# Antibody substitutions against a TusA family sulfurtransferase

The target is a sulfurtransferase TusA family protein from Sphingomonadales: MPCQAINIDARGLRCPLPALRLARAVRENGPGTYSLAADDPAATLDIPALCAERGWHLTAAGEGVFHVTVPLSPNSPSA

The starting antibody Fv, numbered sequentially along each chain: VH: EVQLVESGGGLIQPGGSLRLSCVVSGFTISSSVMSWIRQAPGKGLEWVSVITRTGSTNYADSVKGRFTISRDSSQNTLYLQMNSLRAEDTAVYYCARLRDGFEAWGQGTLVTVSS VL: DIQMTQSPSPLSASVGDRVTITCQASQDISKFLNWYQQKPGKAPKLLIHDASFLQAGVPSRFSGSGSGTDFTFTISSLQPEDIATYYCQQIGYLPFTFGGGTKVEIK

In silico complex, binder last:
Amino acid sequence: MPCQAINIDARGLRCPLPALRLARAVRENGPGTYSLAADDPAATLDIPALCAERGWHLTAAGEGVFHVTVPLSPNSPSA
Amino acid sequence: EVQLVESGGGLIQPGGSLRLSCVVSGFTISSSVMSWIRQAPGKGLEWVSVITRTGSTNYADSVKGRFTISRDSSQNTLYLQMNSLRAEDTAVYYCARLRDGFEAWGQGTLVTVSS
Amino acid sequence: DIQMTQSPSPLSASVGDRVTITCQASQDISKFLNWYQQKPGKAPKLLIHDASFLQAGVPSRFSGSGSGTDFTFTISSLQPEDIATYYCQQIGYLPFTFGGGTKVEIK
């Protein structure tokens, strides 16, 4: 069975809080797929910047939802 | 090595203005979430302001409307413009980088607001 | 604003003692709680983030636990170099807020 995305609700939070929520979720859950809901307009720039910094793959989606894939790689250098 | 160096503190009268600088090395300021955090003499820590990777800002209520956080990416420098200074703004001001917590700090610059 | 209440303050203990500091948030902050050490005349140093995760290079005698509103910081065996003031901080909501600090002294 495919793994389901981990859902993170950061609606109503101003930046940098949605990014902090995503980073904590990744620290707790590890590699996999994440769905972040964030409605601060600045999140459209802040979340891609975090993903680029950490080597996470952002699949952009509309309506305030960000789809992020964190690679499975125990010894991989940072992406 | 990561380094943060604050400067621009000094003695100023109430109502005056100062601009603090924080020059960073070992990381790029434009890709970082940065804050100013202050500590009045003999007192605890108080968060002052944050600037995000994209330049959005937030402030503690005690400084909102008087202080402005900004950065110059070409100089890898964070700023705090402080206007309408009050005695209660007297503190050591630290710049700090936020990742999982505030993991990198400067050594601080003292601002004294006194008549 | 979320108030952070630390206890005890101050705290005196002997070398080798187990030291426990508590931090209580006025609202649920999940695990968005950090612990800092500050020695006189120095900047704070991050020891623990997300309530329980040790920063790289921090000795394993330091630990943290908790979630929601009640958090605990522990030094399992106090060393002379642990003389400092310890602060909790929440970063779950703006404005970020610190506890009042706990000064740890060695008898």

All structures and binding effects here are computed, and only experiments could confirm them.

1. What does heavy-chain V33I do in CDR-H1? The variant is predicted to bind more tightly than the starting design. Valine rests against P16, in a target loop, and isoleucine keeps that contact. Its extra carbon may fit the nonpolar proline ring a little more fully, although no new partner appears to account for the gain. This variant becomes the incumbent, the best design so far and the base for the next substitution.

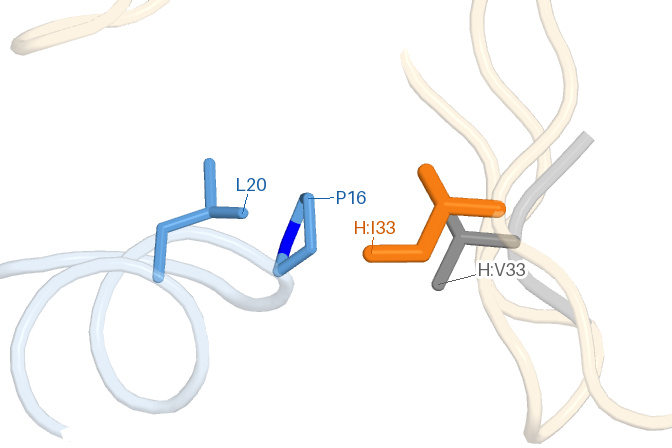
Heavy-chain V33I beside target P16 and L20, with the old side chain in gray, the new one in orange and target residues in blue. Dashes in these pictures mark polar contacts in a single prediction; some don't hold up in repeat predictions, and the text doesn't count them.

2. How does light-chain L94P fare in CDR-L3? Predicted affinity falls steeply. The leucine lies against the target's helical L17, a natural hydrophobic pairing, whereas the proline variant cannot be placed on the target with confidence. Proline has less reach and restricts the backbone, so it could disturb both the contact and the loop, but that remains a guess. L94 stays.

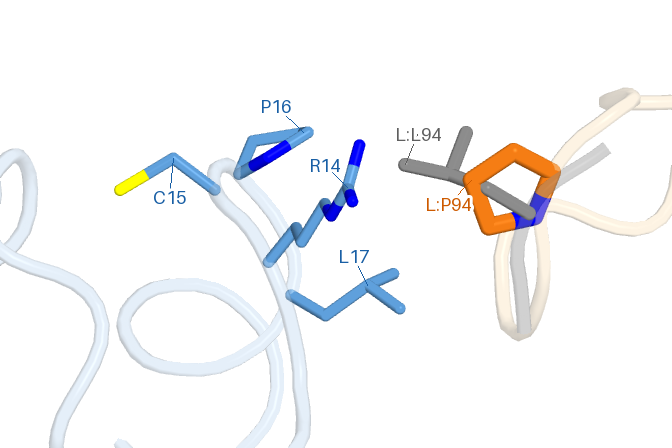
Light-chain L94P with target R14, C15, P16 and L17.

3. What happens one residue earlier, with light-chain Y93G? Predicted affinity is essentially unchanged. Tyrosine leans on L13 in the target's loop, while glycine gives up that contact and only grazes target L17. Removing a whole aromatic ring at no evident cost suggests that it contributes little. With nothing gained, the incumbent keeps Y93.

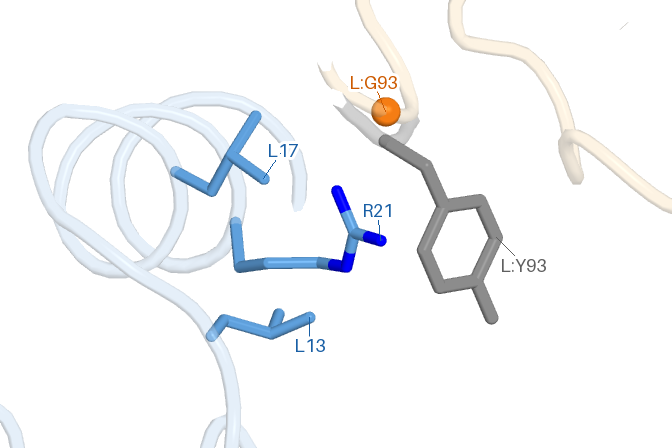
Light-chain Y93G with target L13, L17 and R21.

4. Where does heavy-chain N58W, in CDR-H2, leave the design? It performs about as well as the incumbent in silico. Asparagine makes only marginal contact with target R14 in this model. Tryptophan settles against that arginine and hydrogen-bonds to the backbone of target C15, but heavy-chain T52 loses its own contact with C15, and heavy-chain R53 comes near the like-charged target R54. The gains and losses may cancel, and N58 is retained.

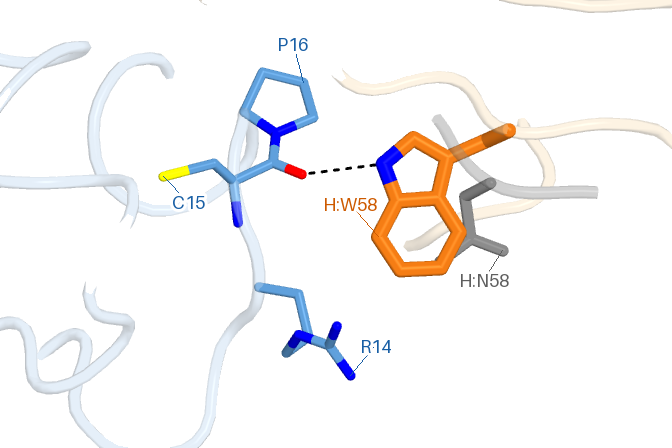
Heavy-chain N58W with target R14, C15 and P16.

5. What is the effect of heavy-chain S31F in CDR-H1? Predicted binding holds level. Serine just brushes E53 on a target helix, and the much larger phenylalanine does no more. The position seems to lie at the rim of the interface, where an added ring finds no nonpolar surface to cover. The incumbent is unchanged.

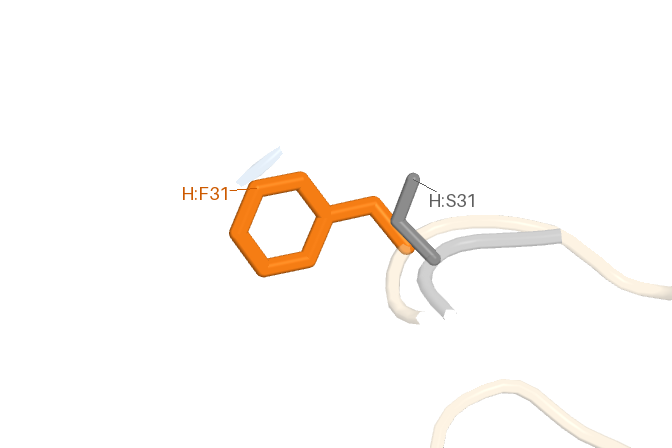
Heavy-chain S31F, with no target residue close enough to be drawn.

6. How does the charge reversal light-chain K31D play out in CDR-L1? The variant ties with the incumbent in silico. Lysine lies against target R24, positive beside positive. Aspartate turns that into a salt bridge, but it also sits near the negative target E28. Because this helical patch offers both charges, either residue probably meets a mixture of attraction and repulsion. K31 remains.

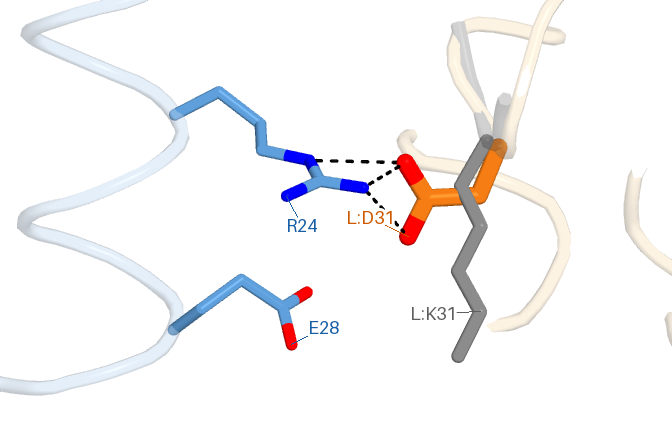
Light-chain K31D with target R24 and E28.

7. And what of heavy-chain R99E, a charge reversal in CDR-H3? Predicted affinity rises. The arginine sits close to target R54, and glutamate removes that like-charge pairing while only skimming target L20 and R54. Contacts also shift in CDR-H2: heavy-chain T52 gains a hydrogen bond to target D46, heavy-chain R53 loses its salt bridge to the same residue, and heavy-chain V50 meets target P16. A better charge match with R54 is a plausible cause, though the rearrangement may contribute. The incumbent now carries heavy-chain V33I/R99E.

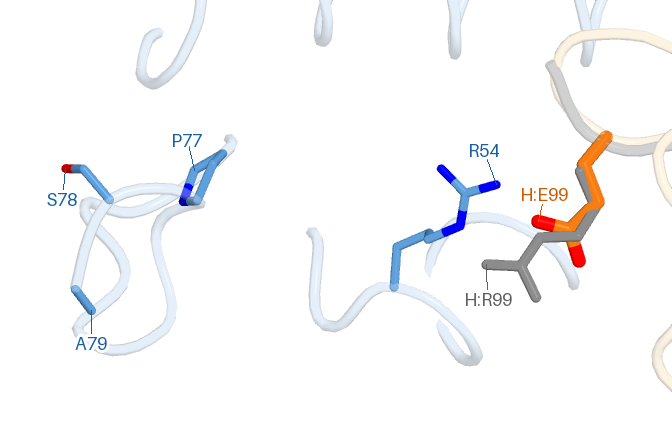
Heavy-chain R99E with target R54, P77, S78 and A79.

8. Back in CDR-H1, what does heavy-chain I33E do? There is no appreciable change in predicted affinity. Glutamate contacts target P16 as isoleucine does, presumably through the nonpolar stem of its side chain, and heavy-chain framework K64 is no longer close to the like-charged target R14. The position evidently does not require a hydrophobic residue. Both side chains are larger than the original valine, so size may matter more than polarity here. I33 is kept.

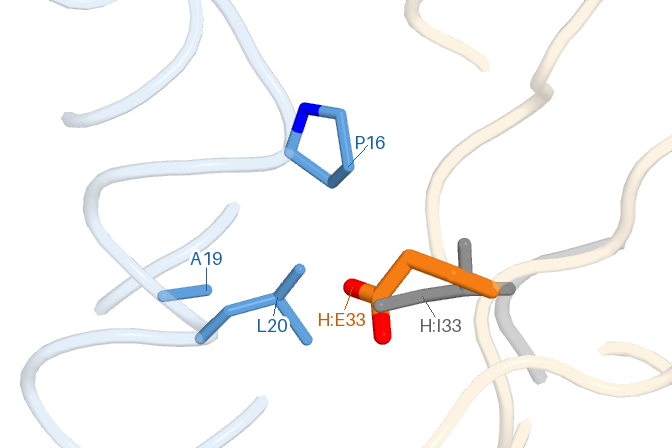
Heavy-chain I33E with target P16, A19 and L20.

9. How does light-chain Y93W compare in CDR-L3? It neither outperforms nor underperforms in silico. The tyrosine's contact with target L13 gives way to glancing contacts with L13, L17 and R21, and neighboring light-chain L94 gains a backbone hydrogen bond to target R14. Glycine, tyrosine and tryptophan have each matched the incumbent of the moment, which suggests that this side chain has little influence. Y93 stays.

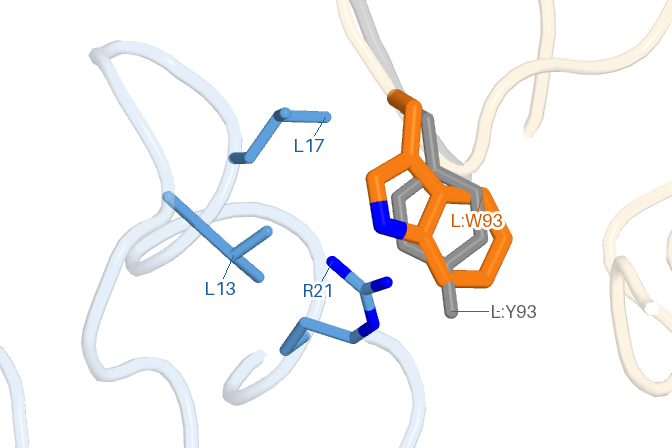
Light-chain Y93W with target L13, L17 and R21.

10. What comes of heavy-chain T54A in CDR-H2? This variant is predicted to bind more tightly. Threonine touches target L45 and hydrogen-bonds to D46, while alanine gives up the bond and nestles against both helical residues. Heavy-chain R53 gains contact with target L50 but loses its salt bridge to E53, and light-chain K31 forms one with target E28. A smaller, unbranched side chain may let the loop sit more comfortably against the helix. T54A joins the incumbent.

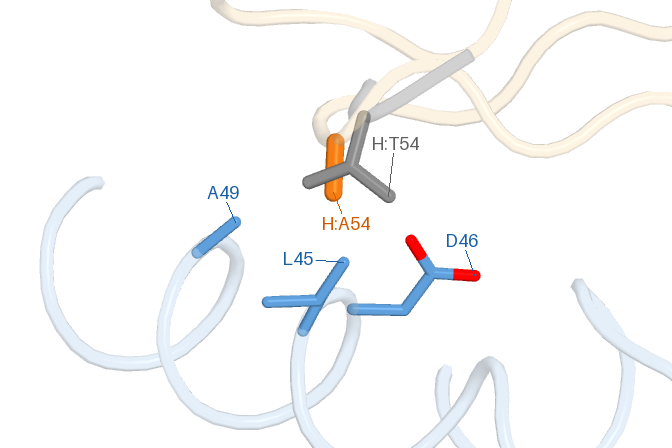
Heavy-chain T54A with target L45, D46 and A49.

11. What difference does light-chain F32Y make in CDR-L1? Virtually none, as far as predicted affinity goes. Both rings lie against target R21 and R24, whose long side chains and flat, charged ends are good partners for an aromatic face. The added hydroxyl picks up no hydrogen bond, so the shared ring probably does the work. The incumbent keeps F32.

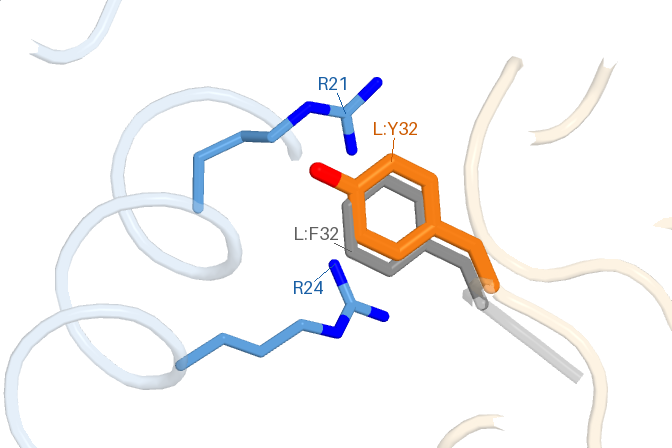
Light-chain F32Y with target R21 and R24.

12. Returning to CDR-H3, how does heavy-chain E99L perform? It underperforms by a wide margin in silico. In the current incumbent, glutamate forms a salt bridge with target R54, whereas leucine hardly reaches R54 or L20. Heavy-chain T52 also loses its hold on target D46, and heavy-chain N58 its hydrogen bond to the C15 backbone. New salt bridges from heavy-chain R53 and R97 to the target's acidic residues do not make up the difference. Since glutamate beats both arginine and leucine, the position appears to favor negative charge itself, and E99 is retained.

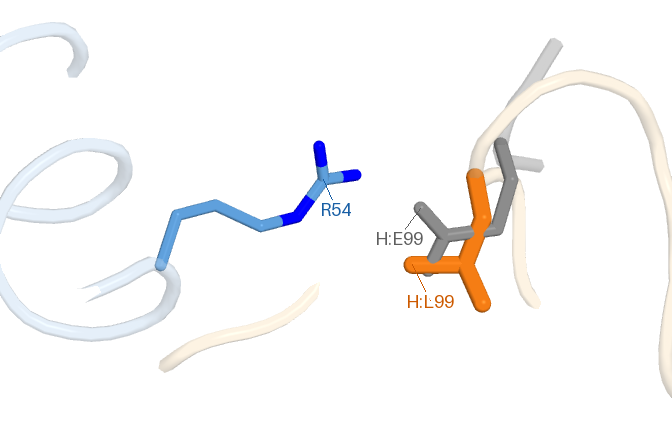
Heavy-chain E99L with target R54.

13. What does light-chain L94W bring to CDR-L3? The variant is predicted to bind much more weakly. Leucine fits against target R14 and L17, but tryptophan leaves both and contacts P16. Across the interface, heavy-chain T52 and A54 lose touch with target D46, and heavy-chain E99 comes near the like-charged target E53, although light-chain S30 and K31 gain contacts with target R24. The bulky ring may push the antibody out of register. Together with the proline result, this suggests a close fit for leucine, which stays.

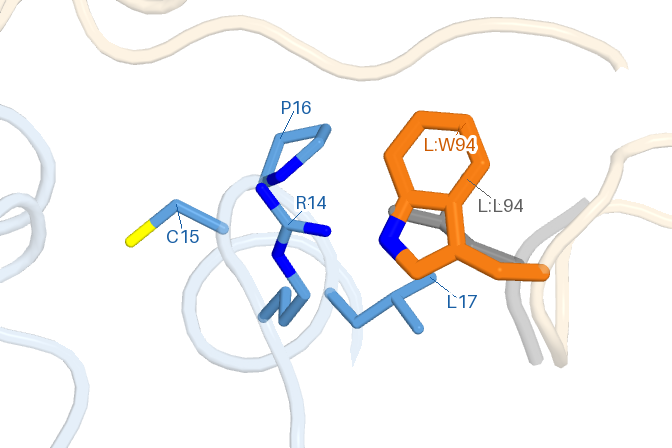
Light-chain L94W with target R14, C15, P16 and L17.

14. How does heavy-chain A54S fare in CDR-H2? Predicted affinity stays about where it was. Serine keeps alanine's contacts with target L45 and D46 and adds a hydrogen bond to D46, while light-chain K31 loses its salt bridge with target E28. Serine and threonine can both make that hydrogen bond, yet only serine matches alanine, which points to small size as the useful property. The incumbent keeps A54.

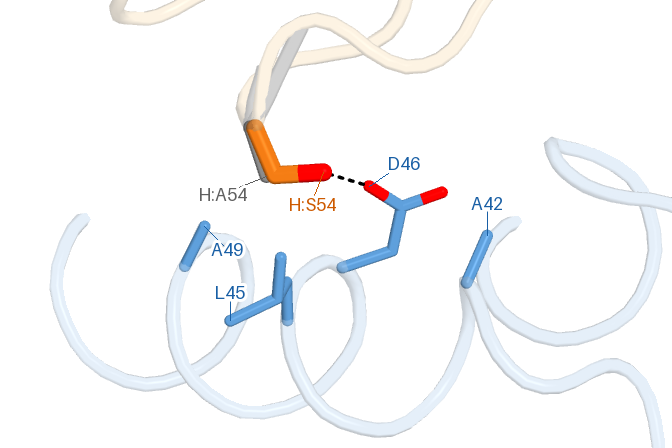
Heavy-chain A54S with target A42, L45, D46 and A49.

15. What follows from heavy-chain S32N in CDR-H1? The two designs are roughly level in silico. Neither serine nor asparagine makes a lasting contact with the target. The salt bridge between heavy-chain E99 and target R54 disappears without a clear penalty, so the glutamate's value may lie in having the right charge nearby more than in one fixed pairing. S32 remains.

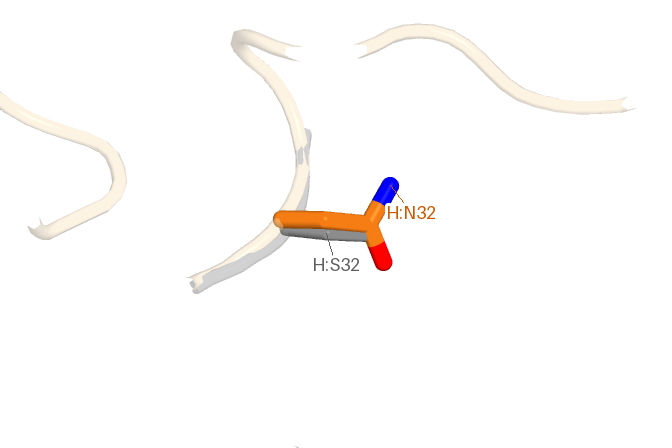
Heavy-chain S32N, with no target residue close enough to be drawn.

16. What is the effect of heavy-chain S56R in CDR-H2? Predicted affinity falls. Serine sits at the edge of contact with target A42 and D46. Arginine lies against A42 but forms no salt bridge with the nearby aspartate. A long, charged side chain may be costly to fit here without a partner, although the contacts alone do not settle the cause. S56 is kept.

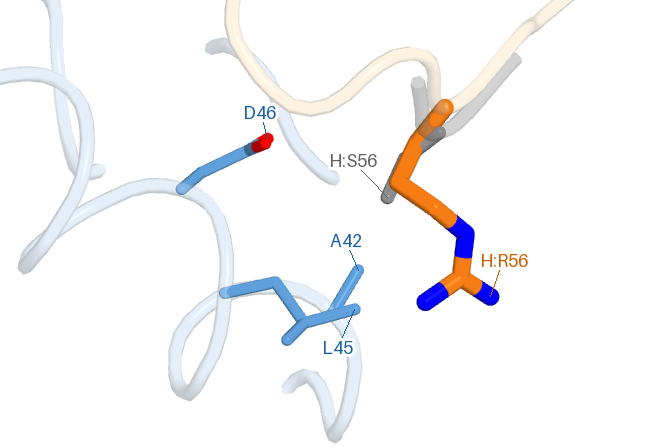
Heavy-chain S56R with target A42, L45 and D46.

17. How does heavy-chain D100P affect the design in CDR-H3? Predicted binding is about the same. Aspartate forms a salt bridge with target R27, while proline simply rests against it. Heavy-chain E99 takes over the bridge to R27 and gains contact with target L20, as does light-chain F96. These gains may offset the losses, which include the hydrogen bond from heavy-chain T52 to target D46, the bridge from light-chain K31 to target E28, and the contact of light-chain H49 with R27. The incumbent retains D100.

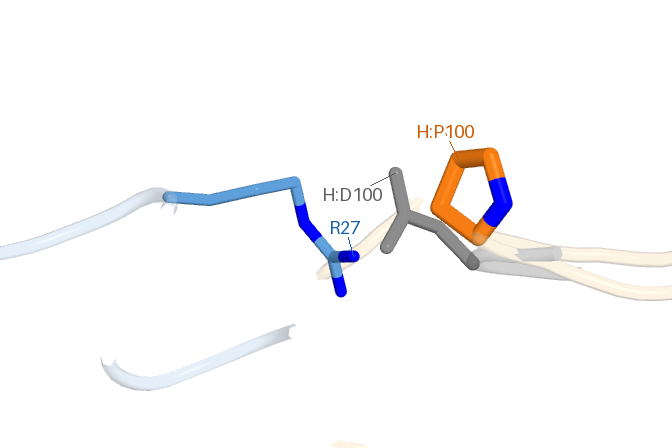
Heavy-chain D100P with target R27.

The best design overall carries heavy-chain V33I/T54A/R99E and the original light chain. It is predicted to bind far more tightly than the starting design, and its interface is modelled with confidence.

Its sequence is: VH: EVQLVESGGGLIQPGGSLRLSCVVSGFTISSSIMSWIRQAPGKGLEWVSVITRAGSTNYADSVKGRFTISRDSSQNTLYLQMNSLRAEDTAVYYCARLEDGFEAWGQGTLVTVSS VL: DIQMTQSPSPLSASVGDRVTITCQASQDISKFLNWYQQKPGKAPKLLIHDASFLQAGVPSRFSGSGSGTDFTFTISSLQPEDIATYYCQQIGYLPFTFGGGTKVEIK

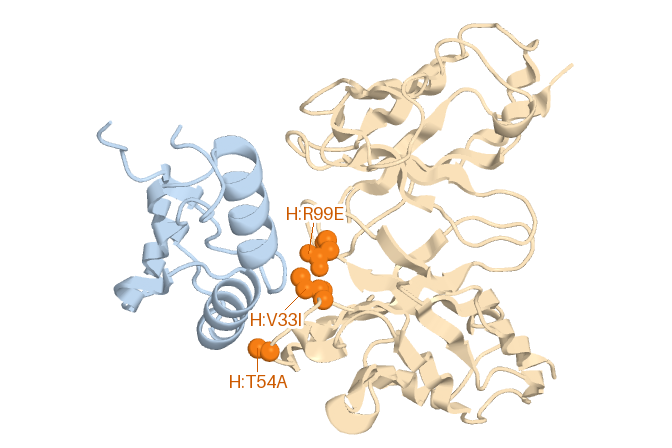
The final complex, with the target in pale blue, the antibody in pale orange and the side chains that differ from the start as orange spheres.

So what does this target want from a binder? The predictions favor close-fitting cover for its nonpolar patch at P16, L17 and L20. Heavy-chain I33, V50 and L98 and light-chain L94 and F96 provide it. Leucine at light-chain 94 is strongly preferred to proline or tryptophan, while heavy-chain 33 does better with isoleucine than valine and also accepts glutamate.

Around that patch, the target's arginines suit acidic and aromatic partners. The clearest preference is for glutamate at heavy-chain 99, near target R54, where arginine and leucine both lower predicted affinity. Heavy-chain D100 and light-chain D50 pair with target R27, though D100 can give way to proline with E99 next door. Either phenylalanine or tyrosine at light-chain 32 covers target R21 and R24.

Against the target helix bearing A42, L45 and D46, the predictions favor small side chains: alanine or serine at heavy-chain 54, and serine over arginine at heavy-chain 56. Larger rings at heavy-chain 31 and 58 or light-chain 93 bring no predicted benefit, and an added hydrogen bond or salt bridge is no guarantee of one. The main things to avoid are disturbing the leucine at light-chain 94, removing the negative charge at heavy-chain 99, and crowding CDR-H2 where it meets that helix.